The target is Macro domain-containing protein.

Target sequence: MAQLTYRIGDATRPIGQGPKIIAHVCNDIGKWGRGFVLALSGRWPEPRARYLAWFGTTDFALGNVQFVQVEPDLWVANLIGQHGIRRRAGDTPVRYPAIRAGLARVADFASKQGASVHMPRIGAGLAGGDWGTIEPIVLEELVAEGIDVTVYDLP

Starting minibinder: GFEGVVMSDDDLDFLMEFLMDVAEELFDAGDTENLAELMRYLEEIDKLGDDPDPLEAYIEAYEVFVRSGARIDEEAVRRYEEILRRYQ

Folding the sequences together gives this model.
């Protein structure tokens, strides 16, 4: 049975055997300046470069995912899951339906590659989302579809 | 500054976007100390939400940018300062 596992570690250095996808949430305004994306940029230039080239195209939209191969059996999934970058009273950037739609696309790609999915607590940090809401979505869209998932917390 | 005027969403969006560009420059430069300080102010700003006056946090974050020597386009710097002056 597929599992959701929590580990102390760096999601940009996923553990385990076989093909892997690093999933993370991007905004819909083309900014790559804080949070997990900086850790990605510390390892590979391609995820940011591909994200910026995607911005302004017709399929750059909430719920869509861009897969960026960074090593032979390793992809970064740029998932558009938040609107804007600034929290407001009564409204935060996170968009739960977009995260759900994007994770369904990640599941399809993961199944085709035979890949596990690796992530920080997506949507719960700077996007202002509630992990109690996001975790069930991860379980339903990935784990229930047979995809092993590891969530990494920094020490 | 503006009497009785709440900071506009357009101005607040610009200020935050500027600070995100600063964060990337600090990361690329390896300036971990100023980056950590900037992140504290960004976290403070996020917690305020529509709290009536985030201006002080944006001023403090700007001072981190200045001290750091991070390179940002001059027109963007002028606009940040203009926005700060508009609401002081």
């Amino acid at each position: 049975m597929a599992q959701l596992t929590y580990r102390i570690g760096d999601a940009t250095r996923p553990i385990g055997q076989g093909p892997k996808i690093i999933a993370h949430v991007c905004n819909d305004i083309g900014k790559w300046g804080r949070g997990f994306v900086l850790a990605l940029s510390g390892r590979w230039p391609e995820p940011r470069a591909r994200y910026l080239a995607w911005f302004g195209t017709t399929d750059f939209a909430l719920g869509n995912v861009q897969f960026v191969q960074v090593e032979p059996d390793l992809w970064v999934a740029n998932l558009i899951g938040q609107h804007g970058i600034r929290r407001r009273a009564g409204d935060t950037p996170v968009r739960y339906p977009a995260i759900r739609a994007g994770l369904a696309r990640v599941a399809d790609f993961a199944s085709k590659q035979g890949a596990s999915v690796h992530m920080p607590r997506i949507g719960a940090g700077l996007a202002g989302g509630d992990w109690g809401t996001i975790e069930p979505i991860v379980l339903e869209e990935l784990v229930a579809e047979g995809i092993d998932v590891t969530v990494y917390d920094l020490p | 500054g503006f009497e009785g005027v709440v900071m506009s969403d357009d101005d607040l969006d610009f200020l935050m976007e500027f600070l995100m560009d600063v964060a990337e420059e600090l990361f690329d430069a390896g300036d971990t100390e100023n980056l950590a300080e900037l992140m504290r102010y960004l976290e403070e700003i996020d917690k305020l939400g529509d709290d009536p006056d985030p201006l002080e946090a944006y001023i403090e974050a700007y001072e981190v940018f200045v001290r750091s020597g991070a390179r940002i386009d001059e027109e963007a710097v002028r606009r940040y300062e203009e926005i700060l002056r508009r609401y002081q």

All structures and binding outcomes here are computed predictions, and none comes from a laboratory measurement.

## Candidate 1

What does E17F+A23L, in the binder's first helix, do?

It scores below the starting design, which remains the current lead. Binder Glu17 originally lies against target Ile29, Lys31 and Ile85, while Ala23 grazes target Gly33. The larger hydrophobic replacements may fit poorly, but the candidate cannot be placed reliably, so the cause is uncertain.

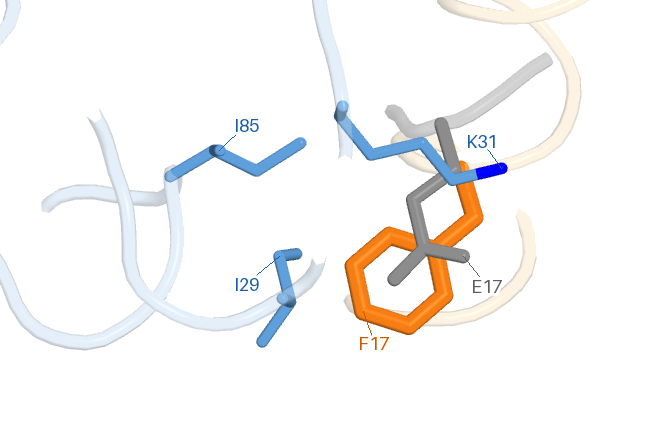
E17F, with the old side chain gray, the new one orange, and target Ile29, Lys31 and Ile85 blue. Throughout, dashed lines are the polar contacts of just the one model drawn; the text goes by what most predictions agree on, which may be fewer bonds.

## Candidate 2

How does L12A+A23S fare in the same helix?

It brings a large predicted gain and becomes the current lead. Binder Ala12 still touches target Arg86, as leucine does. Ser23 turns a marginal contact with target Gly33 into a hydrogen bond to its backbone. A small hydroxyl plausibly suits this close approach, though neither mutation is tested alone.

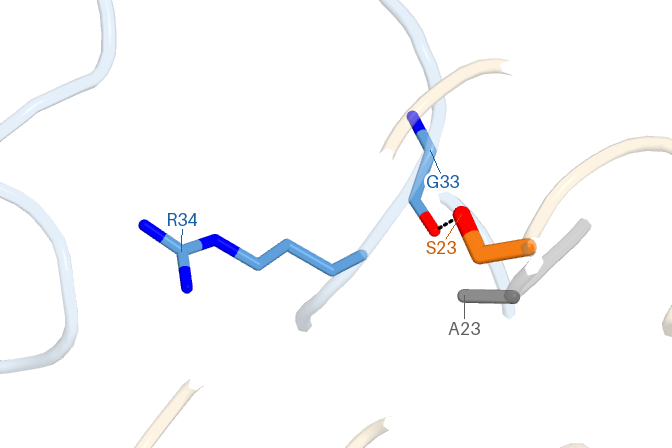
A23S beside target Gly33 and Arg34.

## Candidate 3

What if D21A+E24Q neutralizes two first-helix acids?

Predicted affinity falls sharply. Binder Ala21 loses the salt bridge to target Lys31. Gln24 reaches target Leu38 and Ser41 but gives up the Arg48 salt bridge and the Trp32 backbone hydrogen bond. Although binder Glu17 takes over Lys31, the new contacts apparently cannot replace the old charge pairs.

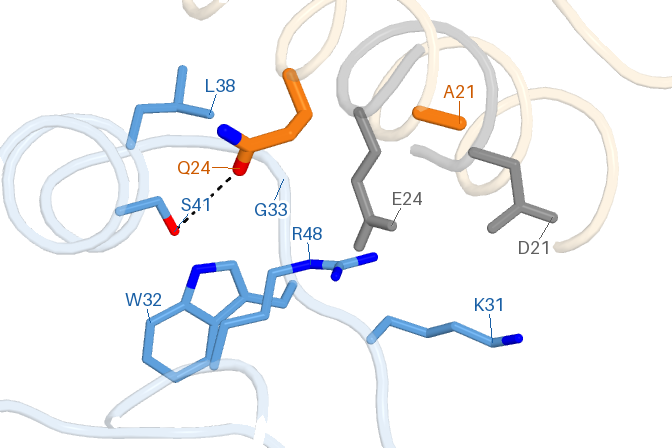
D21A+E24Q with target Lys31, Trp32, Leu38, Ser41 and Arg48.

## Candidate 4

Where does S23L+F27Q, late in the first helix, stand?

It scores far below the current lead. Binder Leu23 touches target Gly33 and Arg34 but has no hydroxyl for the backbone hydrogen bond. Gln27 keeps target Leu38 and loses Ser41. Removing either the hydroxyl or the broad aromatic surface could account for the drop.

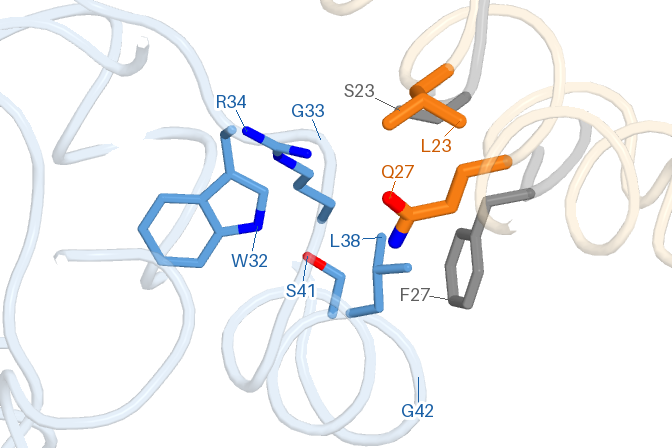
S23L+F27Q near target Gly33, Arg34, Leu38 and Ser41.

## Candidate 5

What comes of D13E+L35A, spanning the first two helices?

The modelled interface deteriorates greatly. Binder Asp13 forms a salt bridge with target Arg86, whereas the longer Glu13 only brushes it, suggesting that reach matters alongside charge. Binder position 35 has no lasting target contact either way, but trimming it could loosen the binder's own packing.

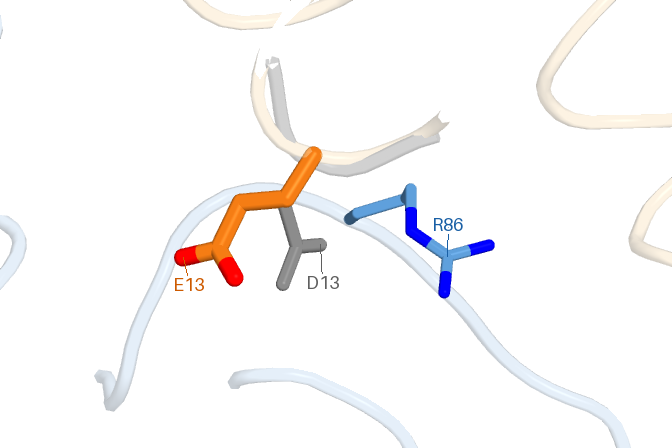
D13E beside target Arg86.

## Candidate 6

How does the first helix respond to M16F+E24D?

The pair is computed to be favorable and is carried forward. Binder Phe16 keeps methionine's contacts with target Ile85 and Arg86 and adds Arg34. Asp24 retains the salt bridge to target Arg48 while releasing Trp32. The ring may fill its space better, though the two effects cannot be separated.

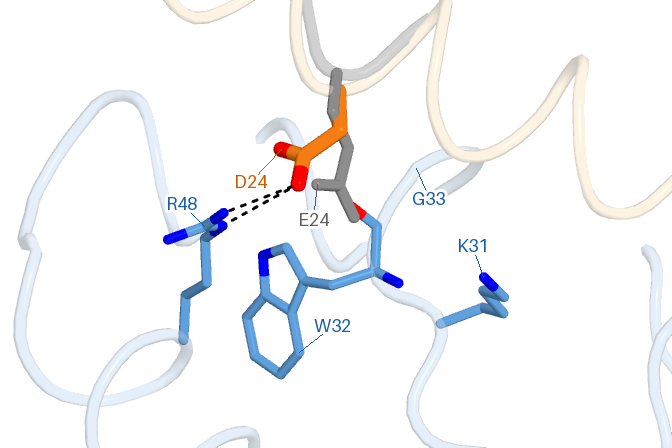
E24D among target Lys31, Trp32, Gly33 and Arg48.

## Candidate 7

What happens with F16E+L42I?

The result is a large predicted loss. Binder Glu16 holds only target Arg86, abandoning Arg34 and Ile85, while second-helix Ile42 touches Arg34 just as leucine does. The likelier cause is putting a charge beside hydrophobic Ile85, even with arginines nearby.

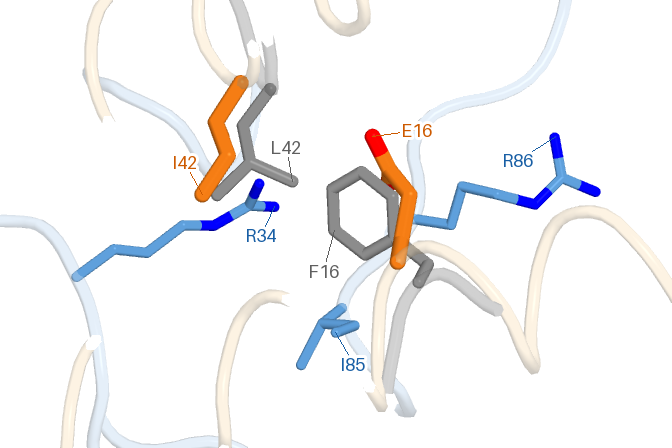
F16E+L42I with target Arg34, Ile85 and Arg86.

## Candidate 8

What about F16M+S23P, which restores a methionine and introduces proline?

It scores far below the current lead. Binder Met16 retains only target Ile85, and Pro23 loses the hydrogen bond to target Gly33. Since methionine serves in earlier leads, suspicion falls more on proline, which can also distort a helix.

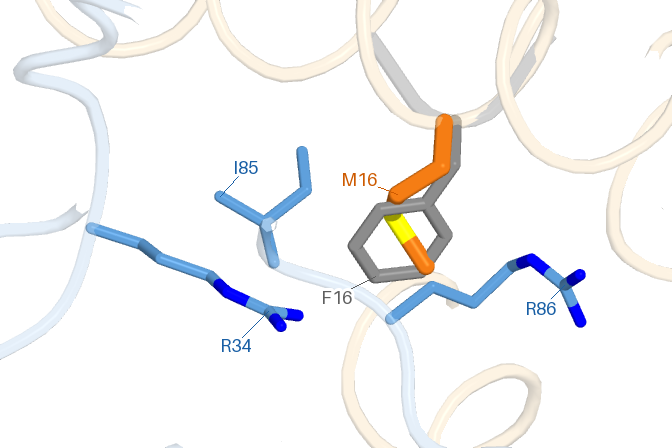
F16M facing target Arg34, Ile85 and Arg86.

## Candidate 9

How does D13W+M20R, also in the first helix, compare?

It is computed to be strongly unfavorable, and no dependable binding arrangement emerges. In the current lead, binder Asp13 pairs with target Arg86, and Met20 rests against target Gly33, Arg34 and Ile85. Removing an acid and adding a positive charge probably suits this arginine-rich surface poorly.

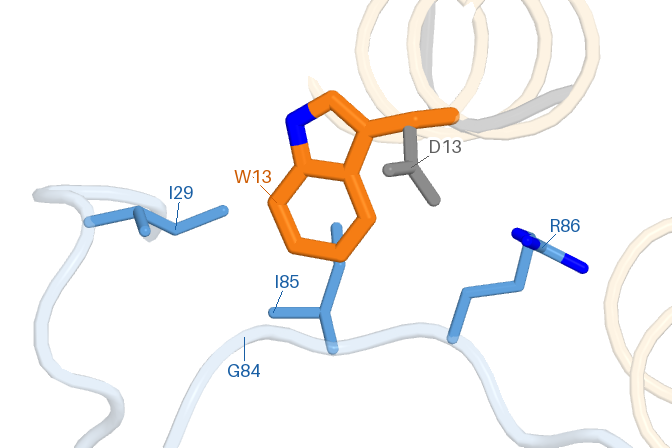
D13W, laid onto the earlier design's pose, near target Ile29, Gly84, Ile85 and Arg86.

## Candidate 10

What follows from D24W+F27L?

Predicted affinity falls steeply. Binder Trp24 spreads across target Trp32, Gly33, Leu38, Ser41 and Arg48, but the Arg48 salt bridge is gone. It hydrogen-bonds to the Gly33 backbone while binder Ser23 stops doing so. Leu27 merely skims target Leu38, where phenylalanine also covers Ser41 and Gly42. Wider contact at one position seems not to repay these losses.

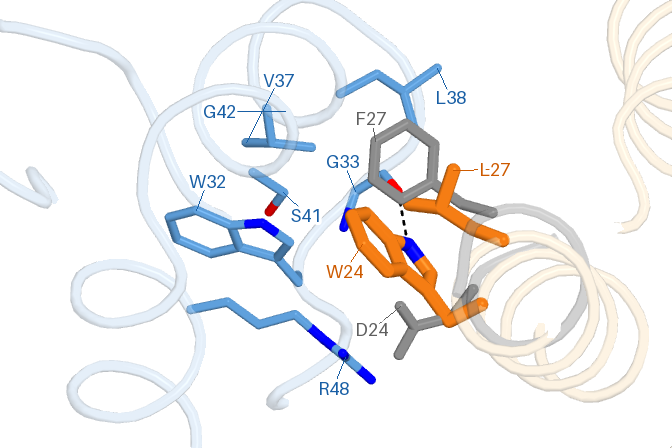
D24W+F27L with target Trp32, Gly33, Leu38, Ser41, Gly42 and Arg48.

## Candidate 11

What if M20V+E43D shortens a side chain in each of the first two helices?

The modelled interface improves, making this the current lead. Binder Val20 keeps target Gly33 and Ile85 but leaves Arg34, as does binder Phe16. Asp43 forms a salt bridge with that arginine, which Glu43 hardly contacts, and the backbone of binder Leu42 adds a hydrogen bond to it. Together, the mutations may let Arg34 settle among polar partners on the second helix.

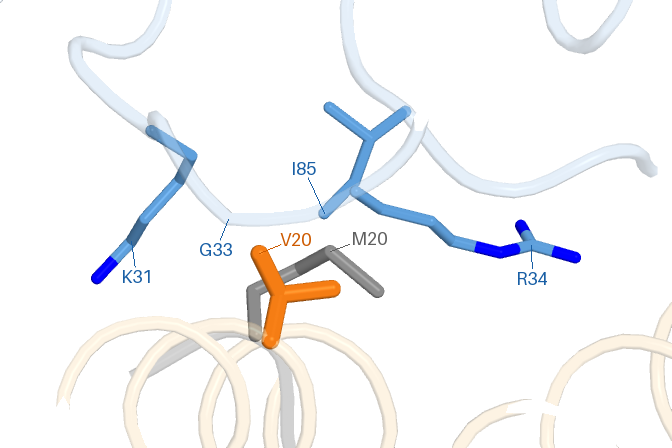
M20V near target Lys31, Gly33, Arg34 and Ile85.

## Candidate 12

How does replacing two aspartates through D9Q+D46F turn out?

It scores about level with the current lead and is not kept. In the binder's first helix, Gln9 replaces salt bridges to target Arg86 and Arg88 with hydrogen bonds. In the second, Phe46 trades the salt bridge to target Arg34 for packing against Arg34, Arg86, Arg87, Pro93, Ala127 and Gly128. That broader surface may offset the lost charge pairing.

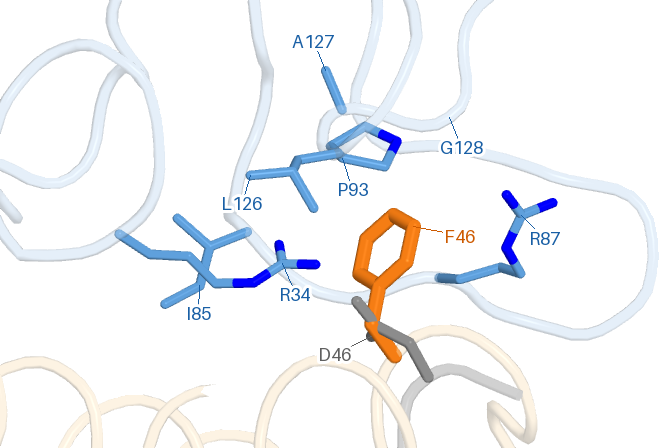
D46F among target Arg34, Arg87, Pro93, Ala127 and Gly128.

## Candidate 13

What does D9Y+F27W do at opposite ends of the first helix?

It gives a predicted loss. Binder Tyr9 still lies against target Arg88 but cannot form the salt bridges to Arg86 and Arg88. Trp27 meets the same target residues as phenylalanine, so the missing charge is the more visible explanation, although ring size may also matter.

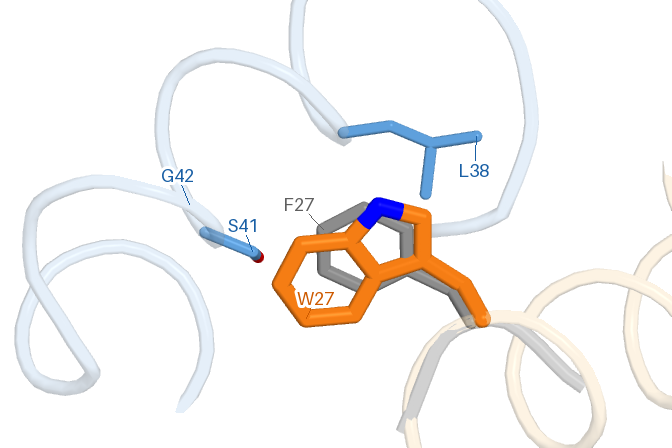
F27W against target Leu38, Ser41 and Gly42.

## Candidate 14

Where does M39H+E75A, in the second and fourth helices, land?

Predicted affinity is essentially unchanged, and the current lead stays. Binder His39 exchanges methionine's contact with target Arg34 for glancing ones with Gly33 and Leu38. Binder position 75 has no persistent target contact before or after. Neither original side chain appears critical.

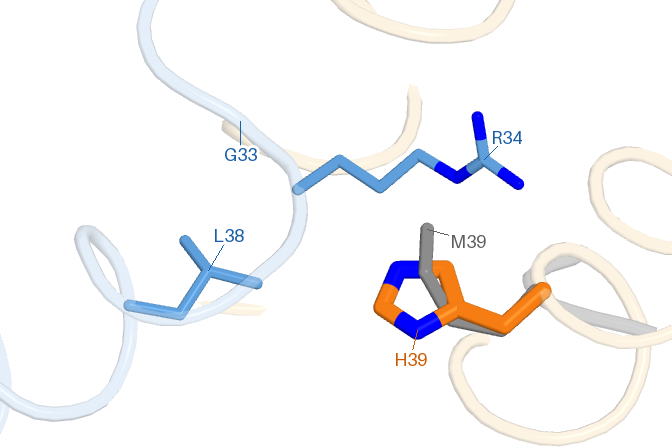
M39H near target Gly33, Arg34 and Leu38.

## Candidate 15

What happens when F16W+F27V replaces two first-helix phenylalanines?

The candidate scores far below the current lead, and its position on the target is uncertain. Binder Phe16 otherwise sits against target Ile85 and Arg86, and Phe27 against target Leu38, Ser41 and Gly42. Tryptophan may be too bulky or valine too small, but no reliable contacts settle this.

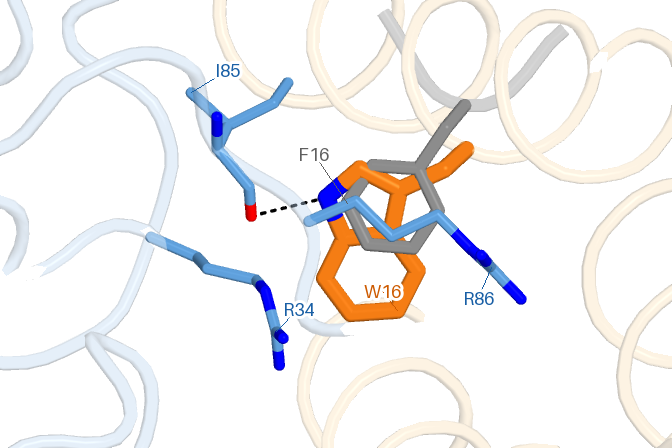
F16W beside target Arg34, Ile85 and Arg86.

## The resulting design

Candidate 11 is the best overall, scoring far above the start with a confidently modelled interface. It carries L12A+M16F+M20V+A23S+E24D+E43D.

Final sequence: GFEGVVMSDDDADFLFEFLVDVSDELFDAGDTENLAELMRYLDEIDKLGDDPDPLEAYIEAYEVFVRSGARIDEEAVRRYEEILRRYQ

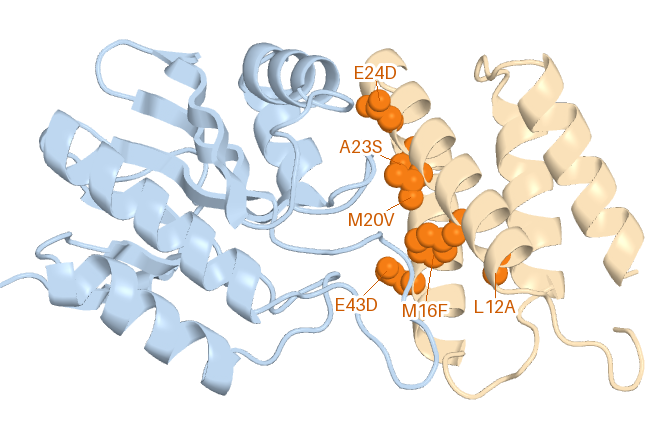
The final complex, with the target pale blue, the binder pale orange, and side chains that differ from the start as orange spheres.

What does this target want from a binder?

The predictions favor acids matched to its basic residues: binder Asp9 and Asp13 for target Arg86 and Arg88, Asp21 for Lys31, Asp24 for Arg48, and Asp43 and Asp46 for Arg34. They also favor hydrophobic groups of suitable size, with binder Phe16 and Val20 on target Ile85, and Phe27 on the target helix bearing Leu38, Ser41 and Gly42. Binder Ser23 supplies a small hydrogen-bonding partner for the backbone of target Gly33.

Because the mutations come in pairs, single-position rules remain inferences. Binder positions 39 and 46 appear tolerant. The predictions argue against charge at 16 or 20, leucine or proline at 23, a nonaromatic residue at 27, replacing Asp13, and neutralizing 21 and 24.